A nanobody against the phosphocarrier protein HPr

The surface of HPr that this nanobody covers is made of beta strands, their neighbouring loops and a short stretch of helix. It offers exposed backbone, hydrophobic side chains and several polar and acidic groups. The protein comes from Bacillota.

Target sequence: MKEMLVTIVNDTGLHARPAAQFVQRAQRFKADISVKKEEMCVNGKSMIGILTLGANKGSQIKIIANGEDEVEAAKQLAEFVNSGLEE

Starting nanobody: QVQLVESGGGSVQAGGSLRLSCAASGSISDLMLFGWFRQAPGKEREGVAALHKGPRKTYYADSVKGRFTVSLDNAKNTVYLQMNSLKPEDTALYYCAAALVARKPVFRPELYDYWGQGTQVTVSA

The predicted pose of the binder on its target:
Amino acid sequence: MKEMLVTIVNDTGLHARPAAQFVQRAQRFKADISVKKEEMCVNGKSMIGILTLGANKGSQIKIIANGEDEVEAAKQLAEFVNSGLEE
Amino acid sequence: QVQLVESGGGSVQAGGSLRLSCAASGSISDLMLFGWFRQAPGKEREGVAALHKGPRKTYYADSVKGRFTVSLDNAKNTVYLQMNSLKPEDTALYYCAAALVARKPVFRPELYDYWGQGTQVTVSA
């Protein structure tokens, strides 16, 4: 299991197109991807899950990866969030 | 939309075993928390077992630890509860439940979005 703590920096947060971009990238990895905000944990490969998380600009989230490529998955997804989710 | 249907309940003598099944219609890939609850006559509903898909962790009430096992078969969209060494105190209506968002404490019924109708388990002395 690999965990990465990151802060949402883009204006839109994990909603709309930025959420879709995160989900699409998460789906490329073999590892199970979970995203935790506060006490809520959702499937990072699920658009419905990510939208329900309600992560806005300034929110702190934890990316949790479990599987073969867990280290690369957590690092790349954290870097993508830190880069502003292409917004 | 997810619909949950329990099966496998019935009557058994103390010391016996039963396996409950909870079949989901529709995909469970988005769901992160699965729970089994039970309610005996005159008592409040209580959590029995739960499975958190994120850390792949299972949780059990103290009263069933070592006797019950929760598991998930993703290919069959089915959650199981294996119940061994059954006691008359295990007699209850057993419910399967699931949630999109996993939160703790895992035995709070309010955290679950979908519920089955329940299946009766009766354990005679």

All structures and binding outcomes here are predictions from a computer model, and none has been measured. Residues are numbered sequentially along each chain, without an antibody numbering scheme.

At the start, the binder's CDR1 hydrogen bonds to target N43 and S46 and rests M32 against target V42 and N43. In CDR2, H52 lies against target C41 and R56 forms a salt bridge with target D32. CDR3 covers target M40 and V42 and bonds to the backbone of C41. Each step makes one or more swaps in the incumbent, the best design so far, and is judged against it.

The K104->P mutation, in CDR3, is predicted to boost affinity for the target. The lysine has no steady partner, whereas the proline rests against target E39. Proline also restricts the backbone, so it may help hold the loop in its binding shape. P104 is carried forward.

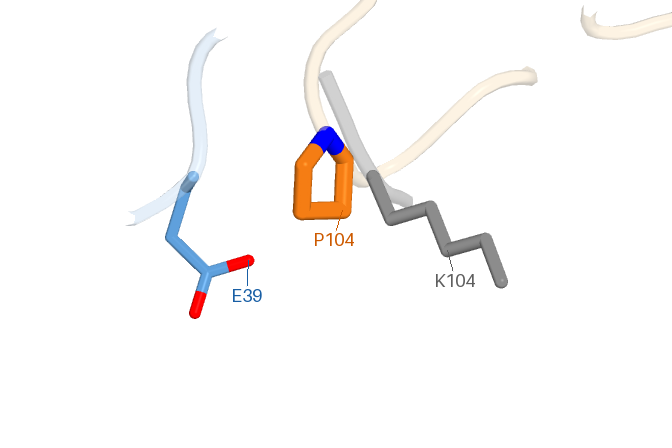
K104->P beside target E39, with the old side chain in gray, the new one in orange and target residues in blue. Here and below, any dashes link polar atoms that lie close in one sampled model; the discussion ignores those that don't recur across predictions.

The A102->V variant's affinity is estimated to be far lower than the incumbent's. This CDR3 alanine makes a backbone-to-backbone hydrogen bond with target C41, and with valine the model cannot place the binder reliably. A branched side chain may crowd a spot where the two main chains must come close.

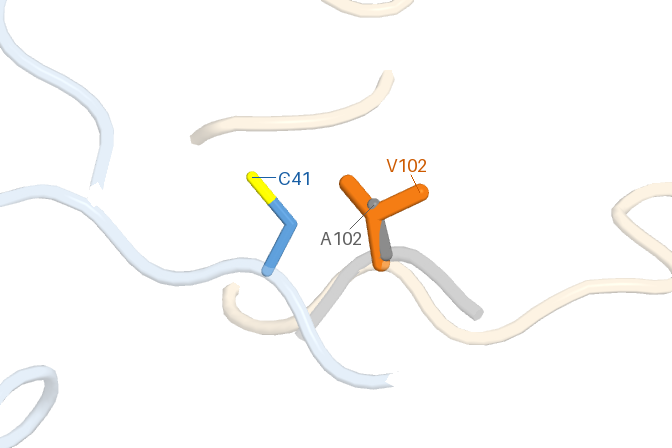
A102->V with target C41.

Predicted binding after D30->A/L100->I is reduced. In CDR1, alanine gives up the aspartate's hydrogen bond to target S46 and only grazes N43 and S46. In CDR3, isoleucine brushes target C41 and V42 as leucine did, and now I48 and G49 too. The lost bond is a plausible cause, but the two swaps cannot be separated.

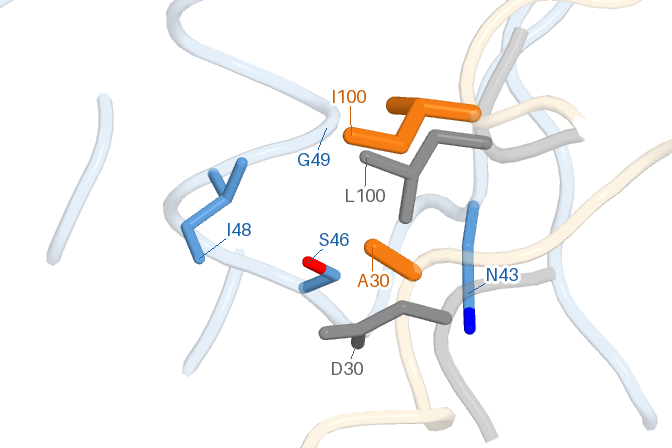
D30->A/L100->I with target N43, S46, I48 and G49.

The G54->N/F107->L pair raises predicted affinity. In CDR2, glycine offers only a backbone hydrogen bond to target N66, while asparagine bonds to S34 and to the backbone of target D32 and I64. Binder P55 gains contact with target I64, and binder R56 loses its salt bridge and its hold on N66. Position 107, in CDR3, has no steady contact either way. The contacts point toward position 54, though neither swap is tested alone. Both are kept.

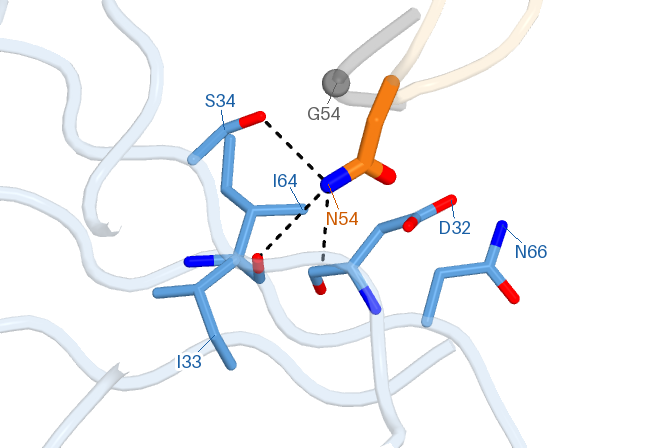
G54->N with target D32, I33, S34, I64 and N66.

For D30->S, affinity is estimated to fall far below the incumbent's. Serine has a hydroxyl, but it makes only glancing contact with target N43 and S46, and the hydrogen bond to S46 disappears. It is probably too short to stand in for aspartate.

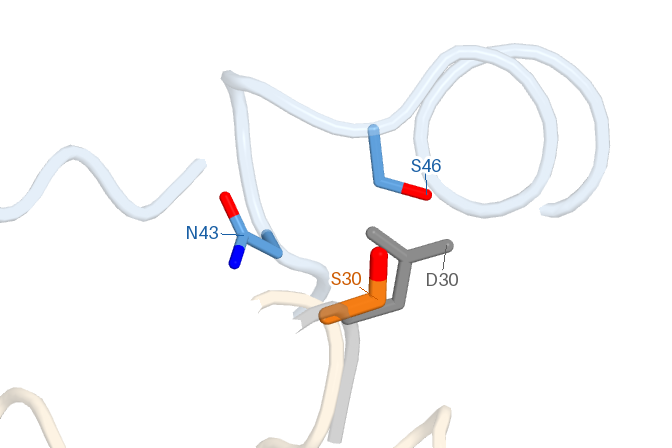
D30->S with target N43 and S46.

Modelled binding after D30->Q is reduced. Glutamine keeps both the hydrogen bond and the close contact with target S46, so the contacts do not explain the loss. Taken with serine, it suggests that aspartate's charge or exact reach matters beyond simply making the bond.

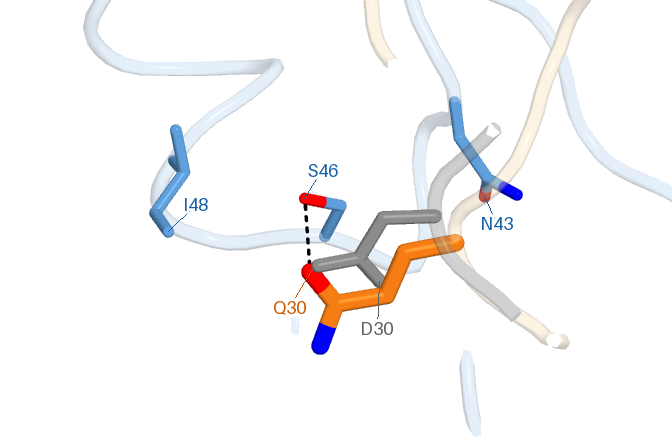
D30->Q with target N43, S46 and I48.

The A102->P mutation is predicted to compromise affinity severely. In place of a complex with a backbone bond to target C41, the model finds no arrangement it trusts. Proline lacks an amide hydrogen and constrains the main chain, and either feature could spoil the pairing.

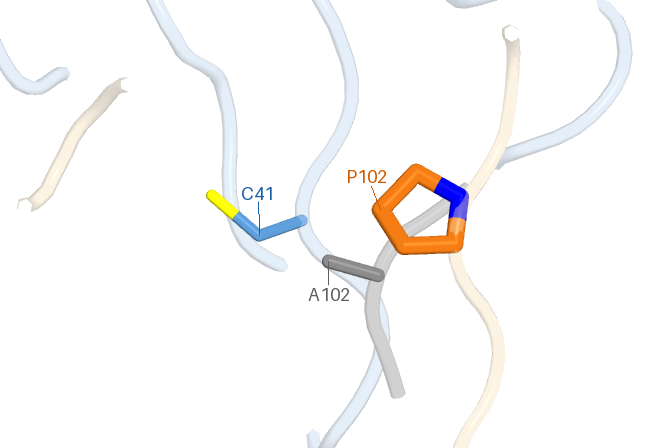
A102->P with target C41.

The A102->G variant's affinity is estimated to be higher than the incumbent's. The backbone bond to target C41 survives, binder L100 settles against target I48, and binder V101 loses contact with target T52. Removing the methyl group may let the loop seat itself more comfortably against the strand. G102 joins the incumbent.

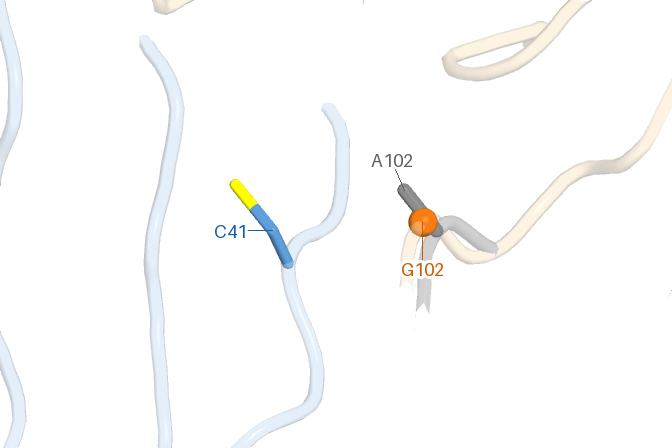
A102->G with target C41.

Predicted binding after S29->N/L100->R is greatly reduced. In CDR1, asparagine keeps serine's backbone bond to target N43. Leucine 100 lies against target I48, G49 and T52, whereas arginine only skims C41, V42 and I48. Binder D30 and M32 also loosen from target S46 and C41, respectively. A charge probably suits this largely nonpolar patch poorly, though the swap at 29 may share the blame.

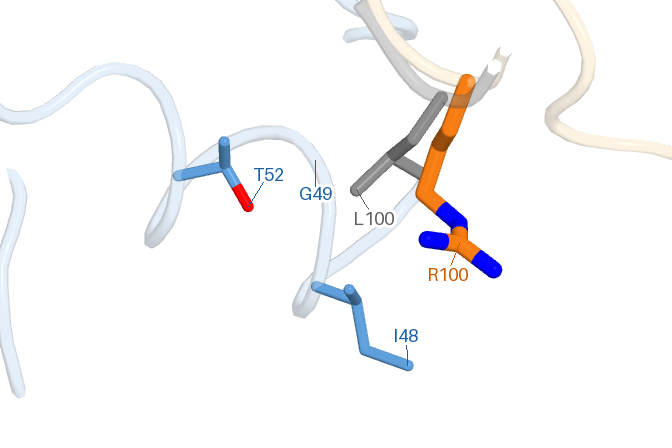
L100->R with target I48, G49 and T52.

The V101->A mutation sharply lowers predicted affinity. Valine touches target M40 and V42, and alanine reaches only M40. Binder M32, L100 and P104 lose contacts as well, although R103 gains one with target E39. The valine's hydrophobic bulk seems to support the fit of the residues around it.

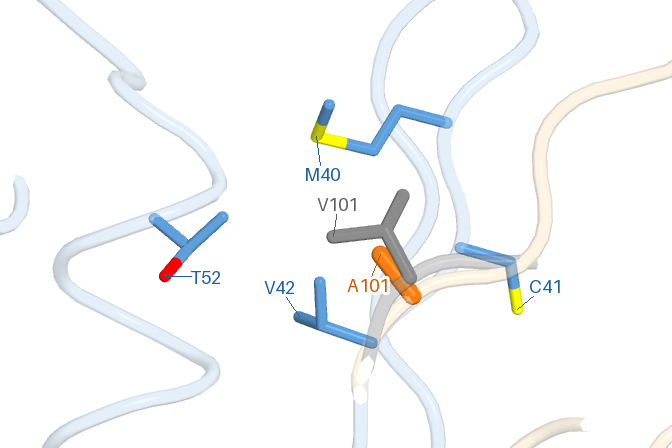
V101->A with target M40, C41, V42 and T52.

With R103->K, affinity is estimated to be lower than the incumbent's. This CDR3 arginine lies against target M40, while lysine leaves M40 and just brushes E39. Binder L100 and V101 slip from target I48 and V42. Since the charge is unchanged, arginine's length and flat guanidinium group are the likelier assets.

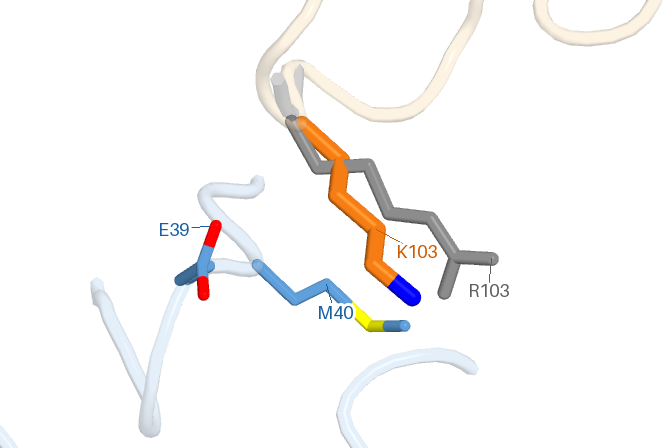
R103->K with target E39 and M40.

Computed binding after N54->L is improved. Leucine gives up asparagine's side-chain hydrogen bonds, keeps the backbone bond to target S34, and spreads across target D32, I33, S34, I64 and N66. Despite its polar residues, this part of the sheet apparently rewards a snug nonpolar cover more than added hydrogen bonds. L54 is carried forward.

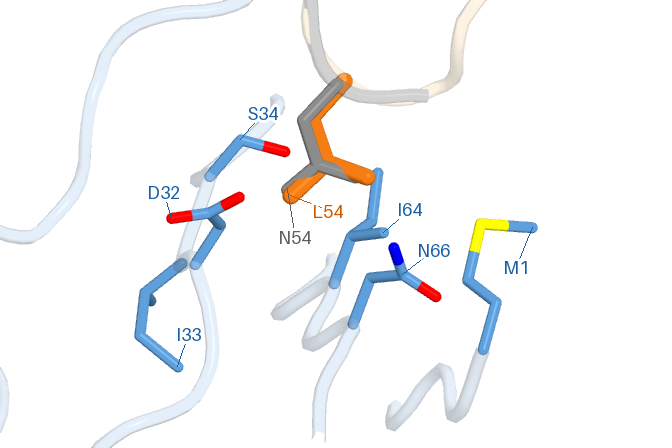
N54->L with target M1, D32, I33, S34, I64 and N66.

The L54->W mutation is expected to weaken affinity. Tryptophan keeps the backbone bond and the contacts with target D32 and N66, and it reaches M1, but it no longer lies against I33, S34 or I64. Binder M32 also leaves target C41. The broad, rigid ring probably cannot settle where leucine does.

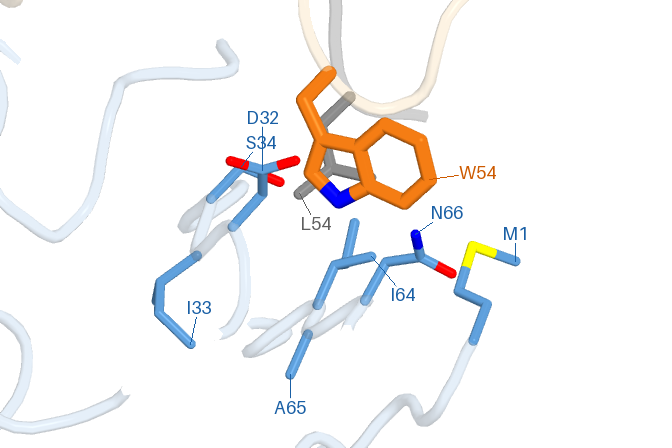
L54->W with target M1, D32, I33, S34, I64, A65 and N66.

The S29->F/P104->R variant's affinity is estimated to be far lower than the incumbent's. Arginine turns the contact with target E39 into a salt bridge. Phenylalanine, however, finds no steady partner, and binder D30 takes over the backbone bond to target N43 while losing S46. The disturbed CDR1 and the missing proline could each contribute, and the new salt bridge does not make up the loss.

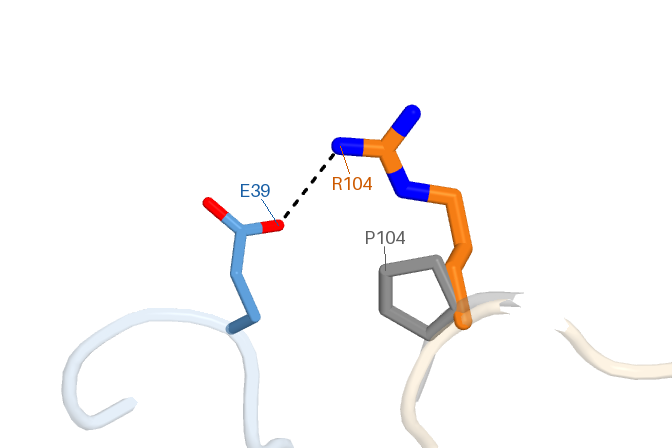
P104->R with target E39.

Predicted binding after G102->K is reduced. Lysine retains the backbone bond and adds contact with target C41, and binder L54 gains target M1. Binder M32, though, loses target C41 and V42, which suggests that a side chain here competes with it for room.

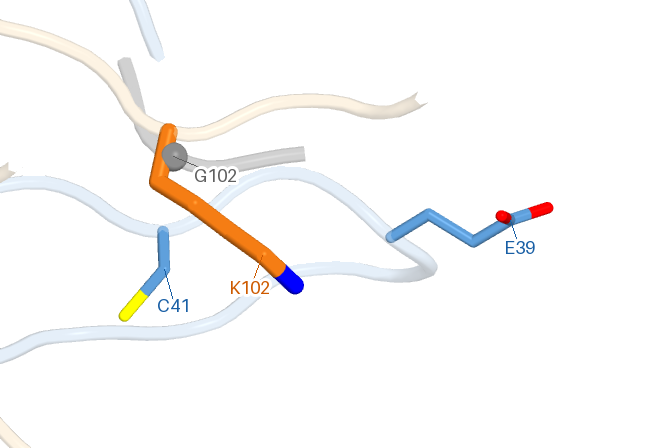
G102->K with target E39 and C41.

The G102->N mutation is predicted to cost a great deal of affinity. Again the backbone bond holds, binder L54 gains target M1, and binder M32 loses target C41 and V42. The contacts do not explain why asparagine fares worse than lysine, but every side chain tried here is consistent with a preference for glycine.

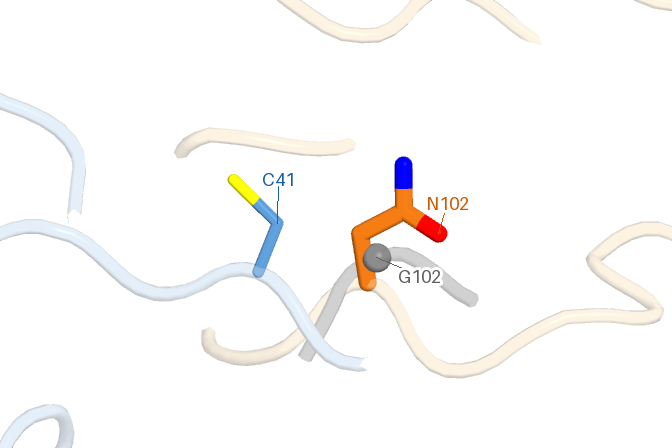
G102->N with target C41.

For L54->F/P104->W, estimated affinity lies far below the incumbent's. Phenylalanine still touches target D32, I33 and S34, but loses I64, N66 and the backbone bond to S34. Tryptophan at 104 keeps target E39 and adds C41, which binder M32 loses. Either ring could be responsible, although the poorer fit at 54 echoes the earlier tryptophan there.

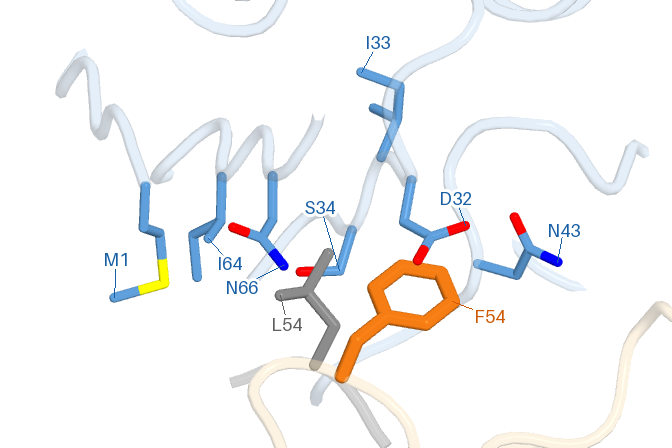
L54->F with target M1, D32, I33, S34, N43, I64 and N66.

Modelled binding after L54->R is much reduced. Arginine forms a salt bridge with target D32 and keeps the backbone bond to S34, but abandons leucine's close fit against I33, S34, I64 and N66. An exposed ion pair competes with water and is probably a poor trade for that covered surface.

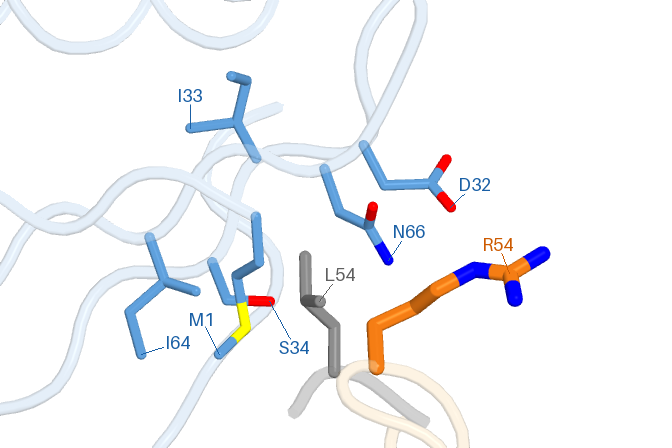
L54->R with target M1, D32, I33, S34, I64 and N66.

The V101->M mutation is predicted to leave affinity about the same. In this incumbent valine touches target M40, and methionine extends to V42 and T52 as well. The extra reach brings no clear gain, perhaps because a flexible side chain costs more to immobilize. Valine stays.

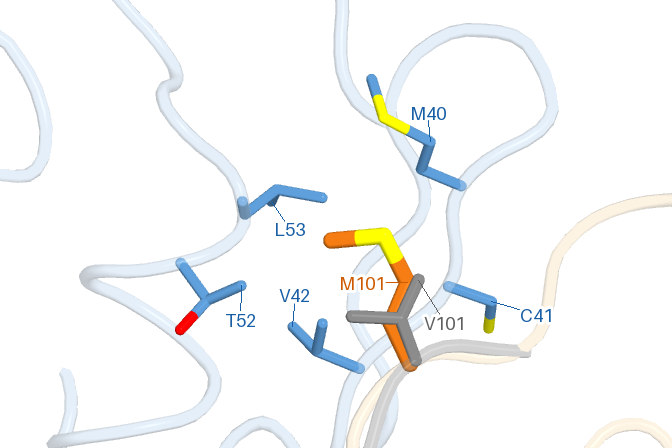
V101->M with target M40, C41, V42, T52 and L53.

The best design overall is the one reached with N54->L. It differs from the start by G54->L/A102->G/K104->P/F107->L, its interface is modelled with confidence, and its predicted binding is far better than that of the starting nanobody.

Final nanobody: QVQLVESGGGSVQAGGSLRLSCAASGSISDLMLFGWFRQAPGKEREGVAALHKLPRKTYYADSVKGRFTVSLDNAKNTVYLQMNSLKPEDTALYYCAAALVGRPPVLRPELYDYWGQGTQVTVSA

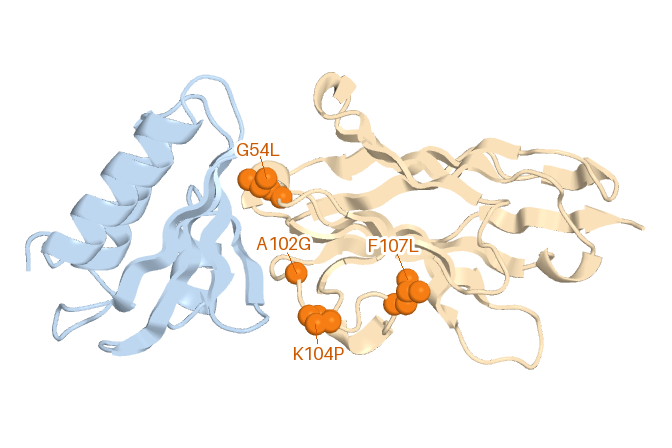
The whole final complex, with the target in pale blue, the binder in pale orange and the side chains that differ from the start as orange spheres.

The predictions favor a binder that pairs its CDR3 backbone with target C41 through a glycine at 102. Around that pairing they favor hydrophobic side chains: leucine at 100 against target I48, valine or methionine at 101 against M40, and proline at 104 beside E39. Arginine at 103 suits target M40 better than lysine does. In CDR2 they favor leucine at 54, covering target D32, I33, S34, I64 and N66. In CDR1 they favor aspartate at 30 for target S46, with S29 bonding to N43 and M32 lying along target C41 to N43. L107 is retained, but its own value is untested.

The predictions argue against any side chain at 102, especially valine, proline or asparagine, against shrinking 101 or replacing D30, and against aromatic rings or arginine at 54. Arginine at 100 is suspect too, although it is tried only in a pair. Neither variant that adds a salt bridge to target D32 or E39 comes out ahead, so on this surface close fit appears to count for more than matching charges.